Scientist: The target is an HNH domain-containing protein from an Ignavibacteriales bacterium.

Target sequence: MVNNFEDQKDYDDLTIVEVWRKAIPYKRFELYKKDCYGSIIFFDDYGIKSENGWLIDYIIPAEKGGTDEIQNLQPVHWKNKTKKTILV

Starting minibinder sequence: MEEDEEELEERIQQLNIELEILRRRIRILERELAELRRRMARNGGRASEEDERELRFLQRRVRLAEEQMRFIRADREEVERDRDAARRRRRQ

Structure prediction before any mutation:
Amino acid sequence: MVNNFEDQKDYDDLTIVEVWRKAIPYKRFELYKKDCYGSIIFFDDYGIKSENGWLIDYIIPAEKGGTDEIQNLQPVHWKNKTKKTILV
Amino acid sequence: MEEDEEELEERIQQLNIELEILRRRIRILERELAELRRRMARNGGRASEEDERELRFLQRRVRLAEEQMRFIRADREEVERDRDAARRRRRQ
């Protein structure tokens, strides 16, 4: 079975790093931070299903008026990413 | 005040530490890239699908680290300007 994140939007590198910088500091400035749910995330593991893998999620979902702008994006552990709601 | 200047100096030192960590991480990743490329060349230049995937992931990790360094350098420049302003304030 393939490890693809099929619902993951393809963000450019600048956006990925900008979003990472929003994560909650964890002890010192290291490659580990926390998402808003308290899960530890590892910078190198963006887009990877690993112990500390992370993705970009919306703060306000699109169906509630959320935009794709950086201020509406946050880093989340991949297990914490909001499931997409079926839009009608 | 002098406390503002000391706090700003501490932030500059922390940003320098983060840059050093990222530089070391890039050197490690580039060594891993070189080793992967040597392995792929030994297999007669034939790349397996898994080797191609690993190559792309390592290359992306280098690019992301380089982009993070650009942000940290910009942060450091801003903090350095604030420190210089605090020094001028203390002299007046």

Colleague: All the structures and outcomes here come from computed predictions, and none reflects a measured affinity.

Scientist: The first round is R61Y, on the binder's second helix. R61 lies against target D44, hydrogen-bonds to its backbone and forms a salt bridge with D45. What happens?

Colleague: The mutation is predicted to be harmful, and the variant has no reliable placement on the target. Tyrosine lacks the positive charge that probably suits this acidic loop. The starting design remains our template, the best design so far.

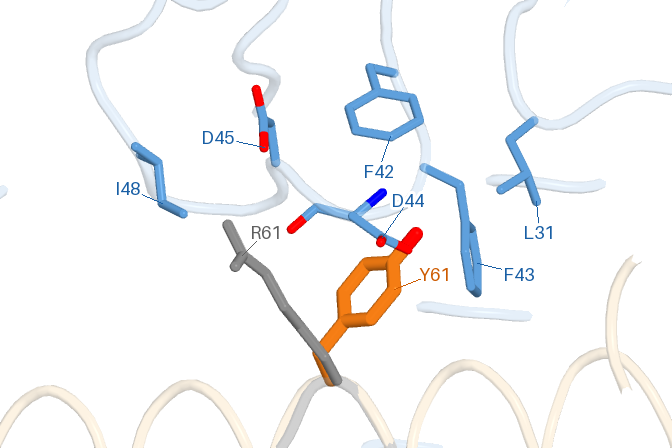
R61Y overlaid on the template's pose near target F43, D44 and D45, with the old side chain gray, the new one orange and target residues blue. Only one of the repeated predictions is pictured each time, with dashes for its possible hydrogen bonds; only those that persist from model to model count as bonds in the text.

Scientist: What about A65V, a turn along the same helix? The alanine only grazes target F43.

Colleague: That is predicted to be harmful, with no dependable pose. Valine is bulkier and less suited to helices than alanine, and either could matter.

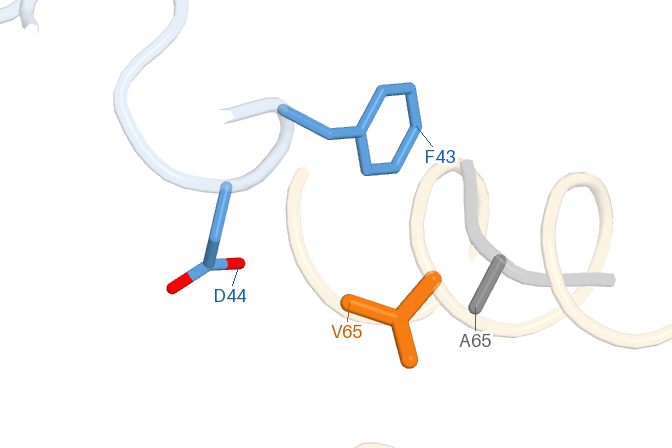
A65V beside target F43 and D44.

Scientist: Binder L64 nestles against target D13, I16 and F43. How does L64Y fare?

Colleague: The prediction is a harmful change, and the binder's position is uncertain. An aromatic ring may be too large for that space.

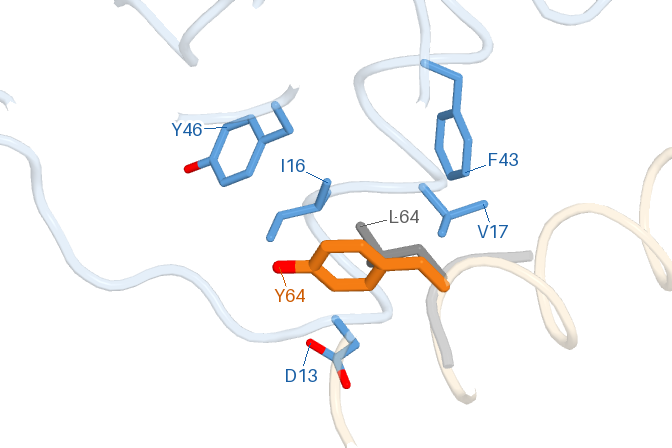
L64Y with target D13, I16, V17, F43 and Y46.

Scientist: Now R60Y, R61L and D75Y together. R60 pairs with target D13, rests on Y46 and hydrogen-bonds to the backbone of Y11. R61 holds the acidic loop, and D75 pairs with target R21.

Colleague: The combination is predicted to be harmful and yields no trustworthy complex. Losing the salt bridges is a plausible cause, but no single mutation can be blamed.

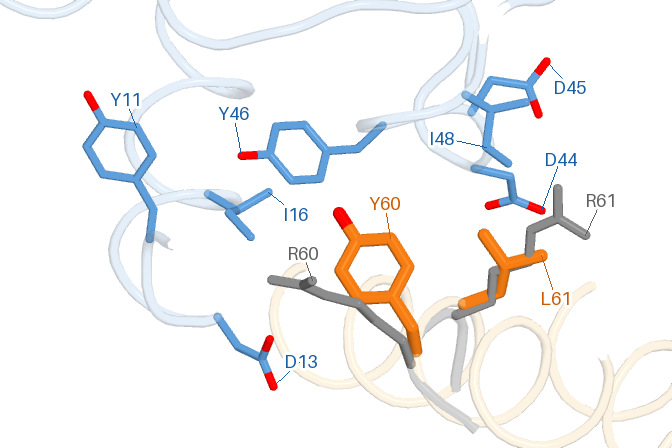
R60Y and R61L overlaid on the template's pose near target Y11, D13, D44, D45 and Y46.

Scientist: On the first helix, binder E18 has no consistent contact with the target. What does E18M do?

Colleague: It is predicted to be harmful. The pose is unresolved, so the contacts offer no explanation.

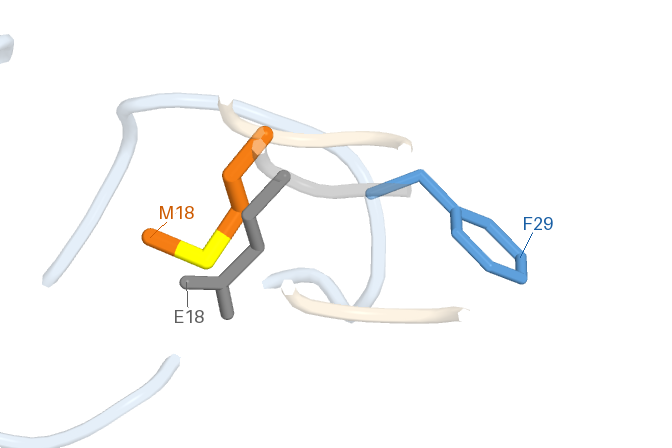
E18M near target F29.

Scientist: And R61Q, replacing the arginine that engages target D44 and D45?

Colleague: This is predicted to be harmful, again without a credible pose. Glutamine can hydrogen-bond but cannot form a salt bridge. Tyrosine, leucine and glutamine all remove the charge here, which suggests it matters, though the leucine came with other mutations.

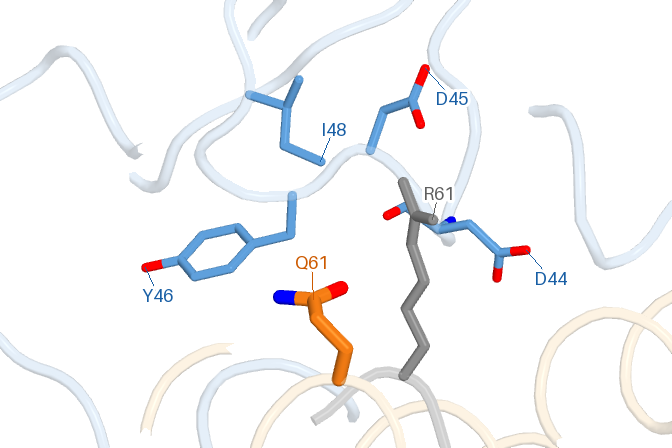
R61Q beside target D44, D45, Y46 and I48.

Scientist: Binder Q14, on the first helix, makes no lasting target contact. How about Q14S?

Colleague: Serine is predicted to be harmful, and no clear docking emerges. There is no lost contact to account for that.

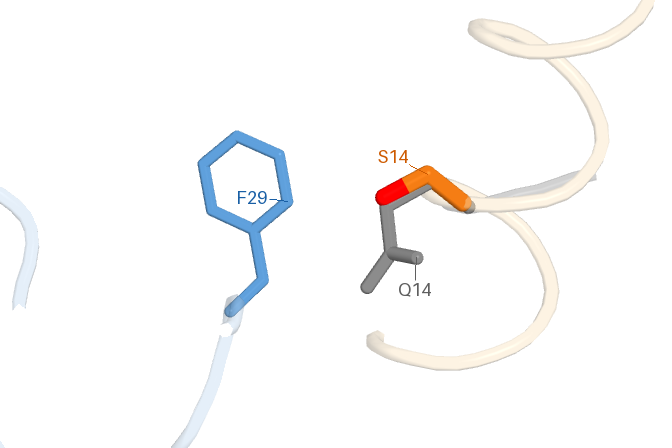
Q14S overlaid on the template's pose near target F29.

Scientist: Binder L22 just brushes target L31. What comes of L22I?

Colleague: The swap is predicted to be harmful, leaving the pose in doubt. Isoleucine branches closer to the backbone and may fit the helix less well. The template is still the starting design.

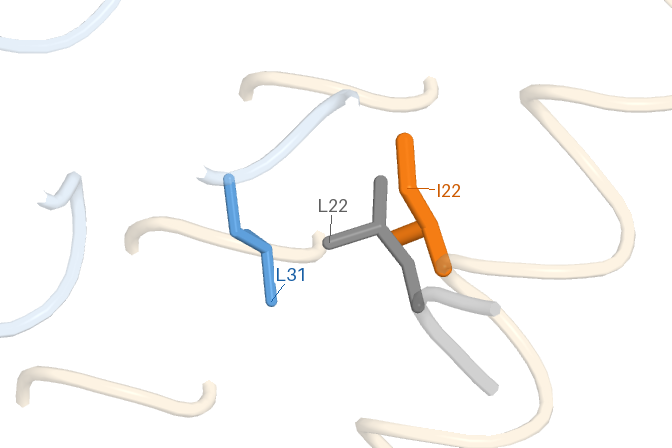
L22I beside target L31.

Scientist: Next is Q14D, at the binder glutamine with no regular partner.

Colleague: It is predicted to be very helpful and becomes the template. D14 forms a salt bridge with target R28 and lies against F29. Binder I17 and I21 also settle onto F29, and R63 packs against target D13. The negative charge, which glutamine and serine both lack, probably anchors the first helix to the R28 loop.

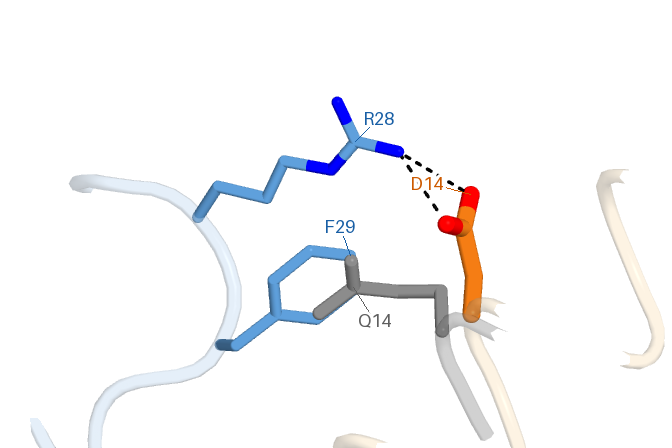
Q14D with target R28 and F29.

Scientist: In this template, binder L64 touches target D13, I16, V17 and F43. What does L64V give?

Colleague: A change predicted to be very harmful. Valine keeps the other contacts but loses V17. Elsewhere, binder D14 leaves target F29, R25 leaves L31 and F57 leaves V2. Binder L22 gains F43, but binder E18 comes up against the like charge of target E30. The shorter side chain may let the binder shift in this setting. L64 stays.

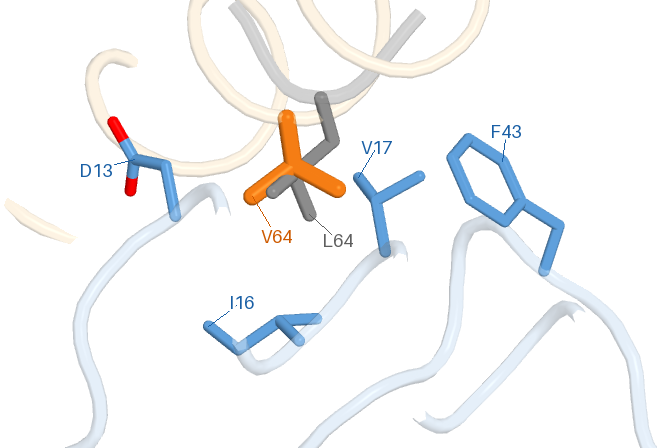
L64V among target D13, I16, V17 and F43.

Scientist: Binder F57, on the second helix, rests on target V2 and I48. How does F57H turn out?

Colleague: Histidine is predicted to be helpful, so it joins the template. It keeps V2 and loses I48, which doesn't explain the gain. A smaller, more polar ring may suit this edge of the interface.

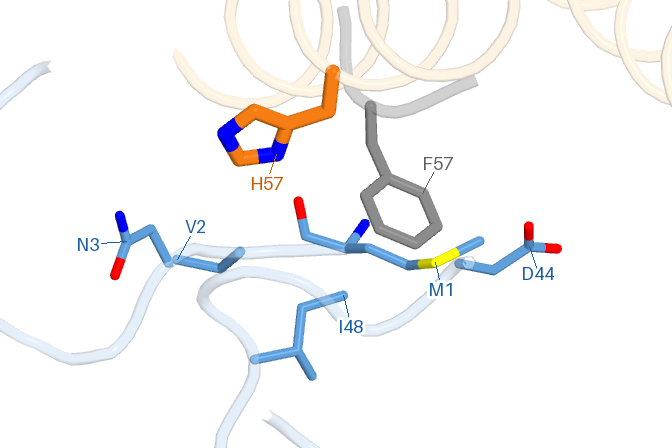
F57H near target M1, V2, N3, D44 and I48.

Scientist: Binder E18 now pairs with target R28 and lies against F29. What about E18D?

Colleague: That is predicted to be strongly harmful, and we keep E18. Aspartate retains the salt bridge but loses F29. Binder D14 also comes off F29, and R63 stops packing on target D13. Charge alone seems insufficient, and glutamate's extra carbon probably supplies useful reach. The earlier methionine had length but no charge.

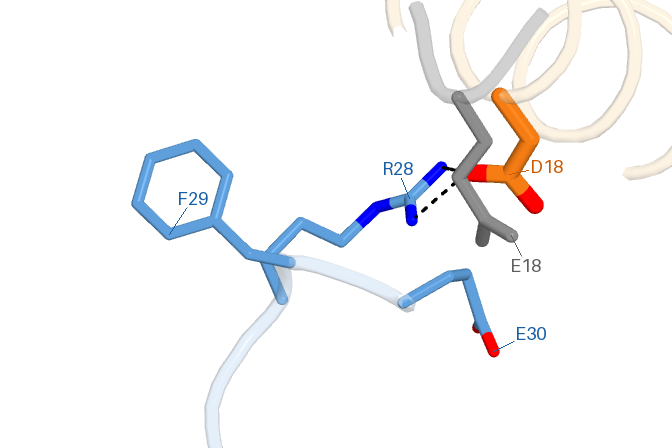
E18D with target R28, F29 and E30.

Scientist: Now L64V, E67I and I72L together, on the second helix. L64 sits on target D13, I16, V17 and F43, E67 lies against L14 and V17, and I72 skims R21.

Colleague: The set is predicted to be helpful, and all three enter the template. V64 touches target D13, V17 and F43, I67 covers D13, L14 and V17, and L72 still only skims R21. Isoleucine at 67 plausibly suits the nonpolar patch better than glutamate and may compensate for the smaller valine. Nothing isolates its contribution, but L64V alone was very harmful on an earlier template, so context seems to matter.

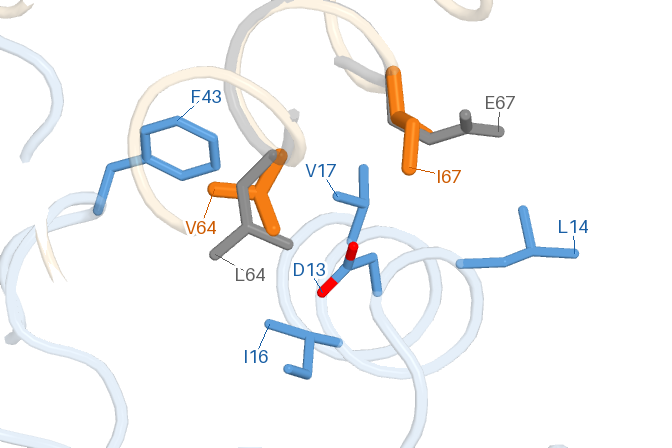
L64V and E67I against target D13, L14, I16, V17 and F43.

Scientist: Binder F71 spans L14, V17, E18 and R21 on the target's helix. What is the prediction for F71H?

Colleague: It is predicted to be very harmful, so F71 stays. Histidine retains only R21. Binder D14 loses its packing on target R28 and F29, and binder I17 loses F29, although R61 gains a salt bridge with D44 and L72 reaches E30. Unlike position 57, this site appears to need a broad hydrophobic ring.

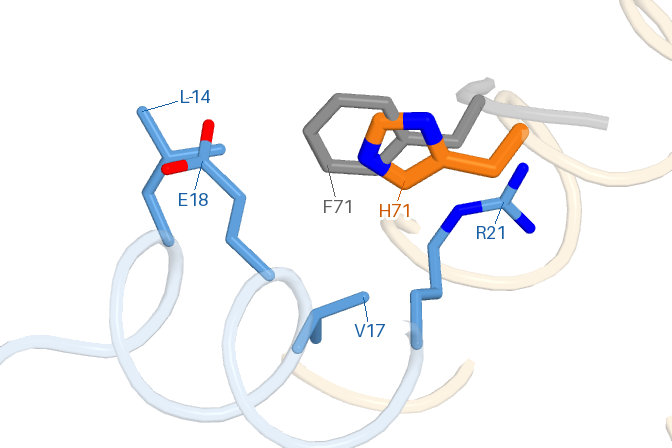
F71H with target L14, V17, E18 and R21.

Scientist: Binder R63 packs against target D13 and forms a salt bridge with it. And R63W?

Colleague: Tryptophan is predicted to be highly harmful and is not kept. It hardly reaches D13, binder I17 and I21 lose target F29, and R61 trades its salt bridge with D45 for one with D44. Losing the charge pair probably unsettles the wider interface.

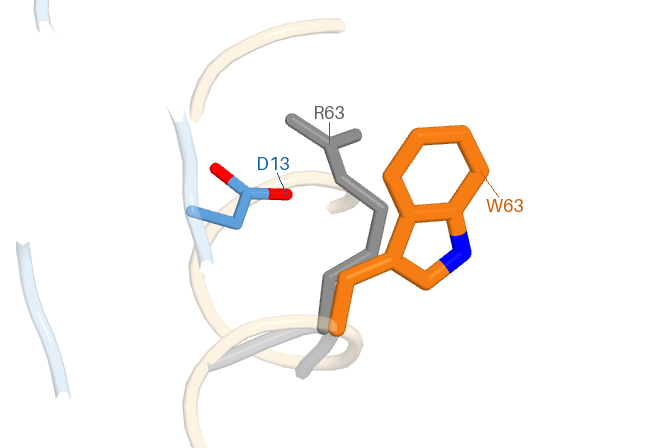
R63W beside target D13.

Scientist: Binder I21, on the first helix, touches target F29 and L31. What does I21W do?

Colleague: It is predicted to be helpful and is carried forward. W21 keeps both contacts and extends to target F42. Binder R11 gains a salt bridge with target E30, while binder E18 packs on E30 and hydrogen-bonds to its backbone. In exchange, D14 leaves F29, and R61 loses its D45 salt bridge and its hydrogen bond to the D44 backbone. The large ring likely covers this hydrophobic patch more fully.

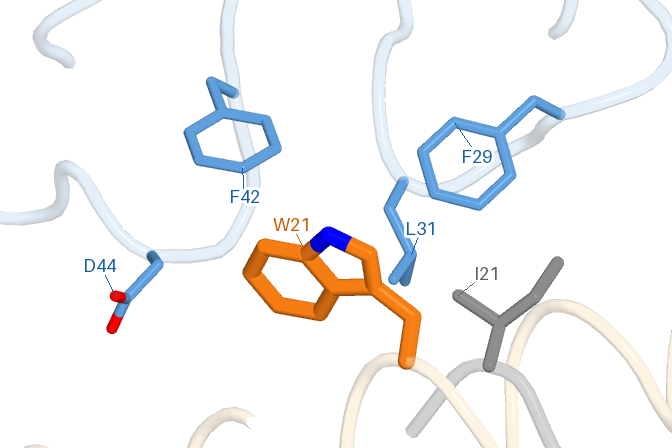
I21W with target F29, L31, F42 and D44.

Scientist: Which design is best overall?

Colleague: That one, with Q14D, I21W, F57H, L64V, E67I and I72L. It is predicted to be far better than the start, and its interface is modelled with confidence.

Final sequence: MEEDEEELEERIQDLNIELEWLRRRIRILERELAELRRRMARNGGRASEEDERELRHLQRRVRVAEIQMRFLRADREEVERDRDAARRRRRQ

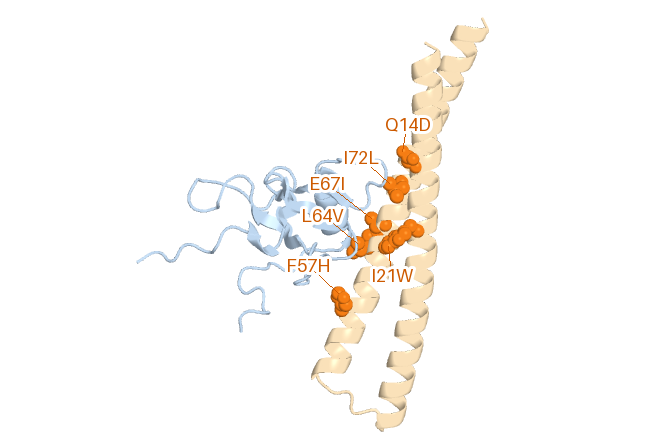
The final complex, with the target pale blue, the binder pale orange and the side chains that differ from the start as orange spheres.

Scientist: So what does this target want from a binder?

Colleague: The predictions favor hydrophobic packing bordered by complementary charges. On the binder's first helix, that means aspartate at 14 for target R28, a full-length glutamate at 18 along the F29 to L31 loop, and a large aromatic at 21 over F29, L31 and F42. In the final model, binder I17 and L22 add packing, while R11 and R25 pair with target E30 and D44.

On the second helix, they favor phenylalanine at 71 and aliphatic side chains at 64 and 67 over the target surface around L14 and V17. Arginines at 61 and 63 face the target's aspartates, binder D75 pairs with target R21, and histidine is preferred to phenylalanine at 57.

They argue against removing the charge at 61 or 63, shortening binder E18, making 71 polar, placing tyrosine at 64, or introducing valine at 65 or isoleucine at 22. Valine at 64 is favored only alongside the accompanying mutations at 67 and 72.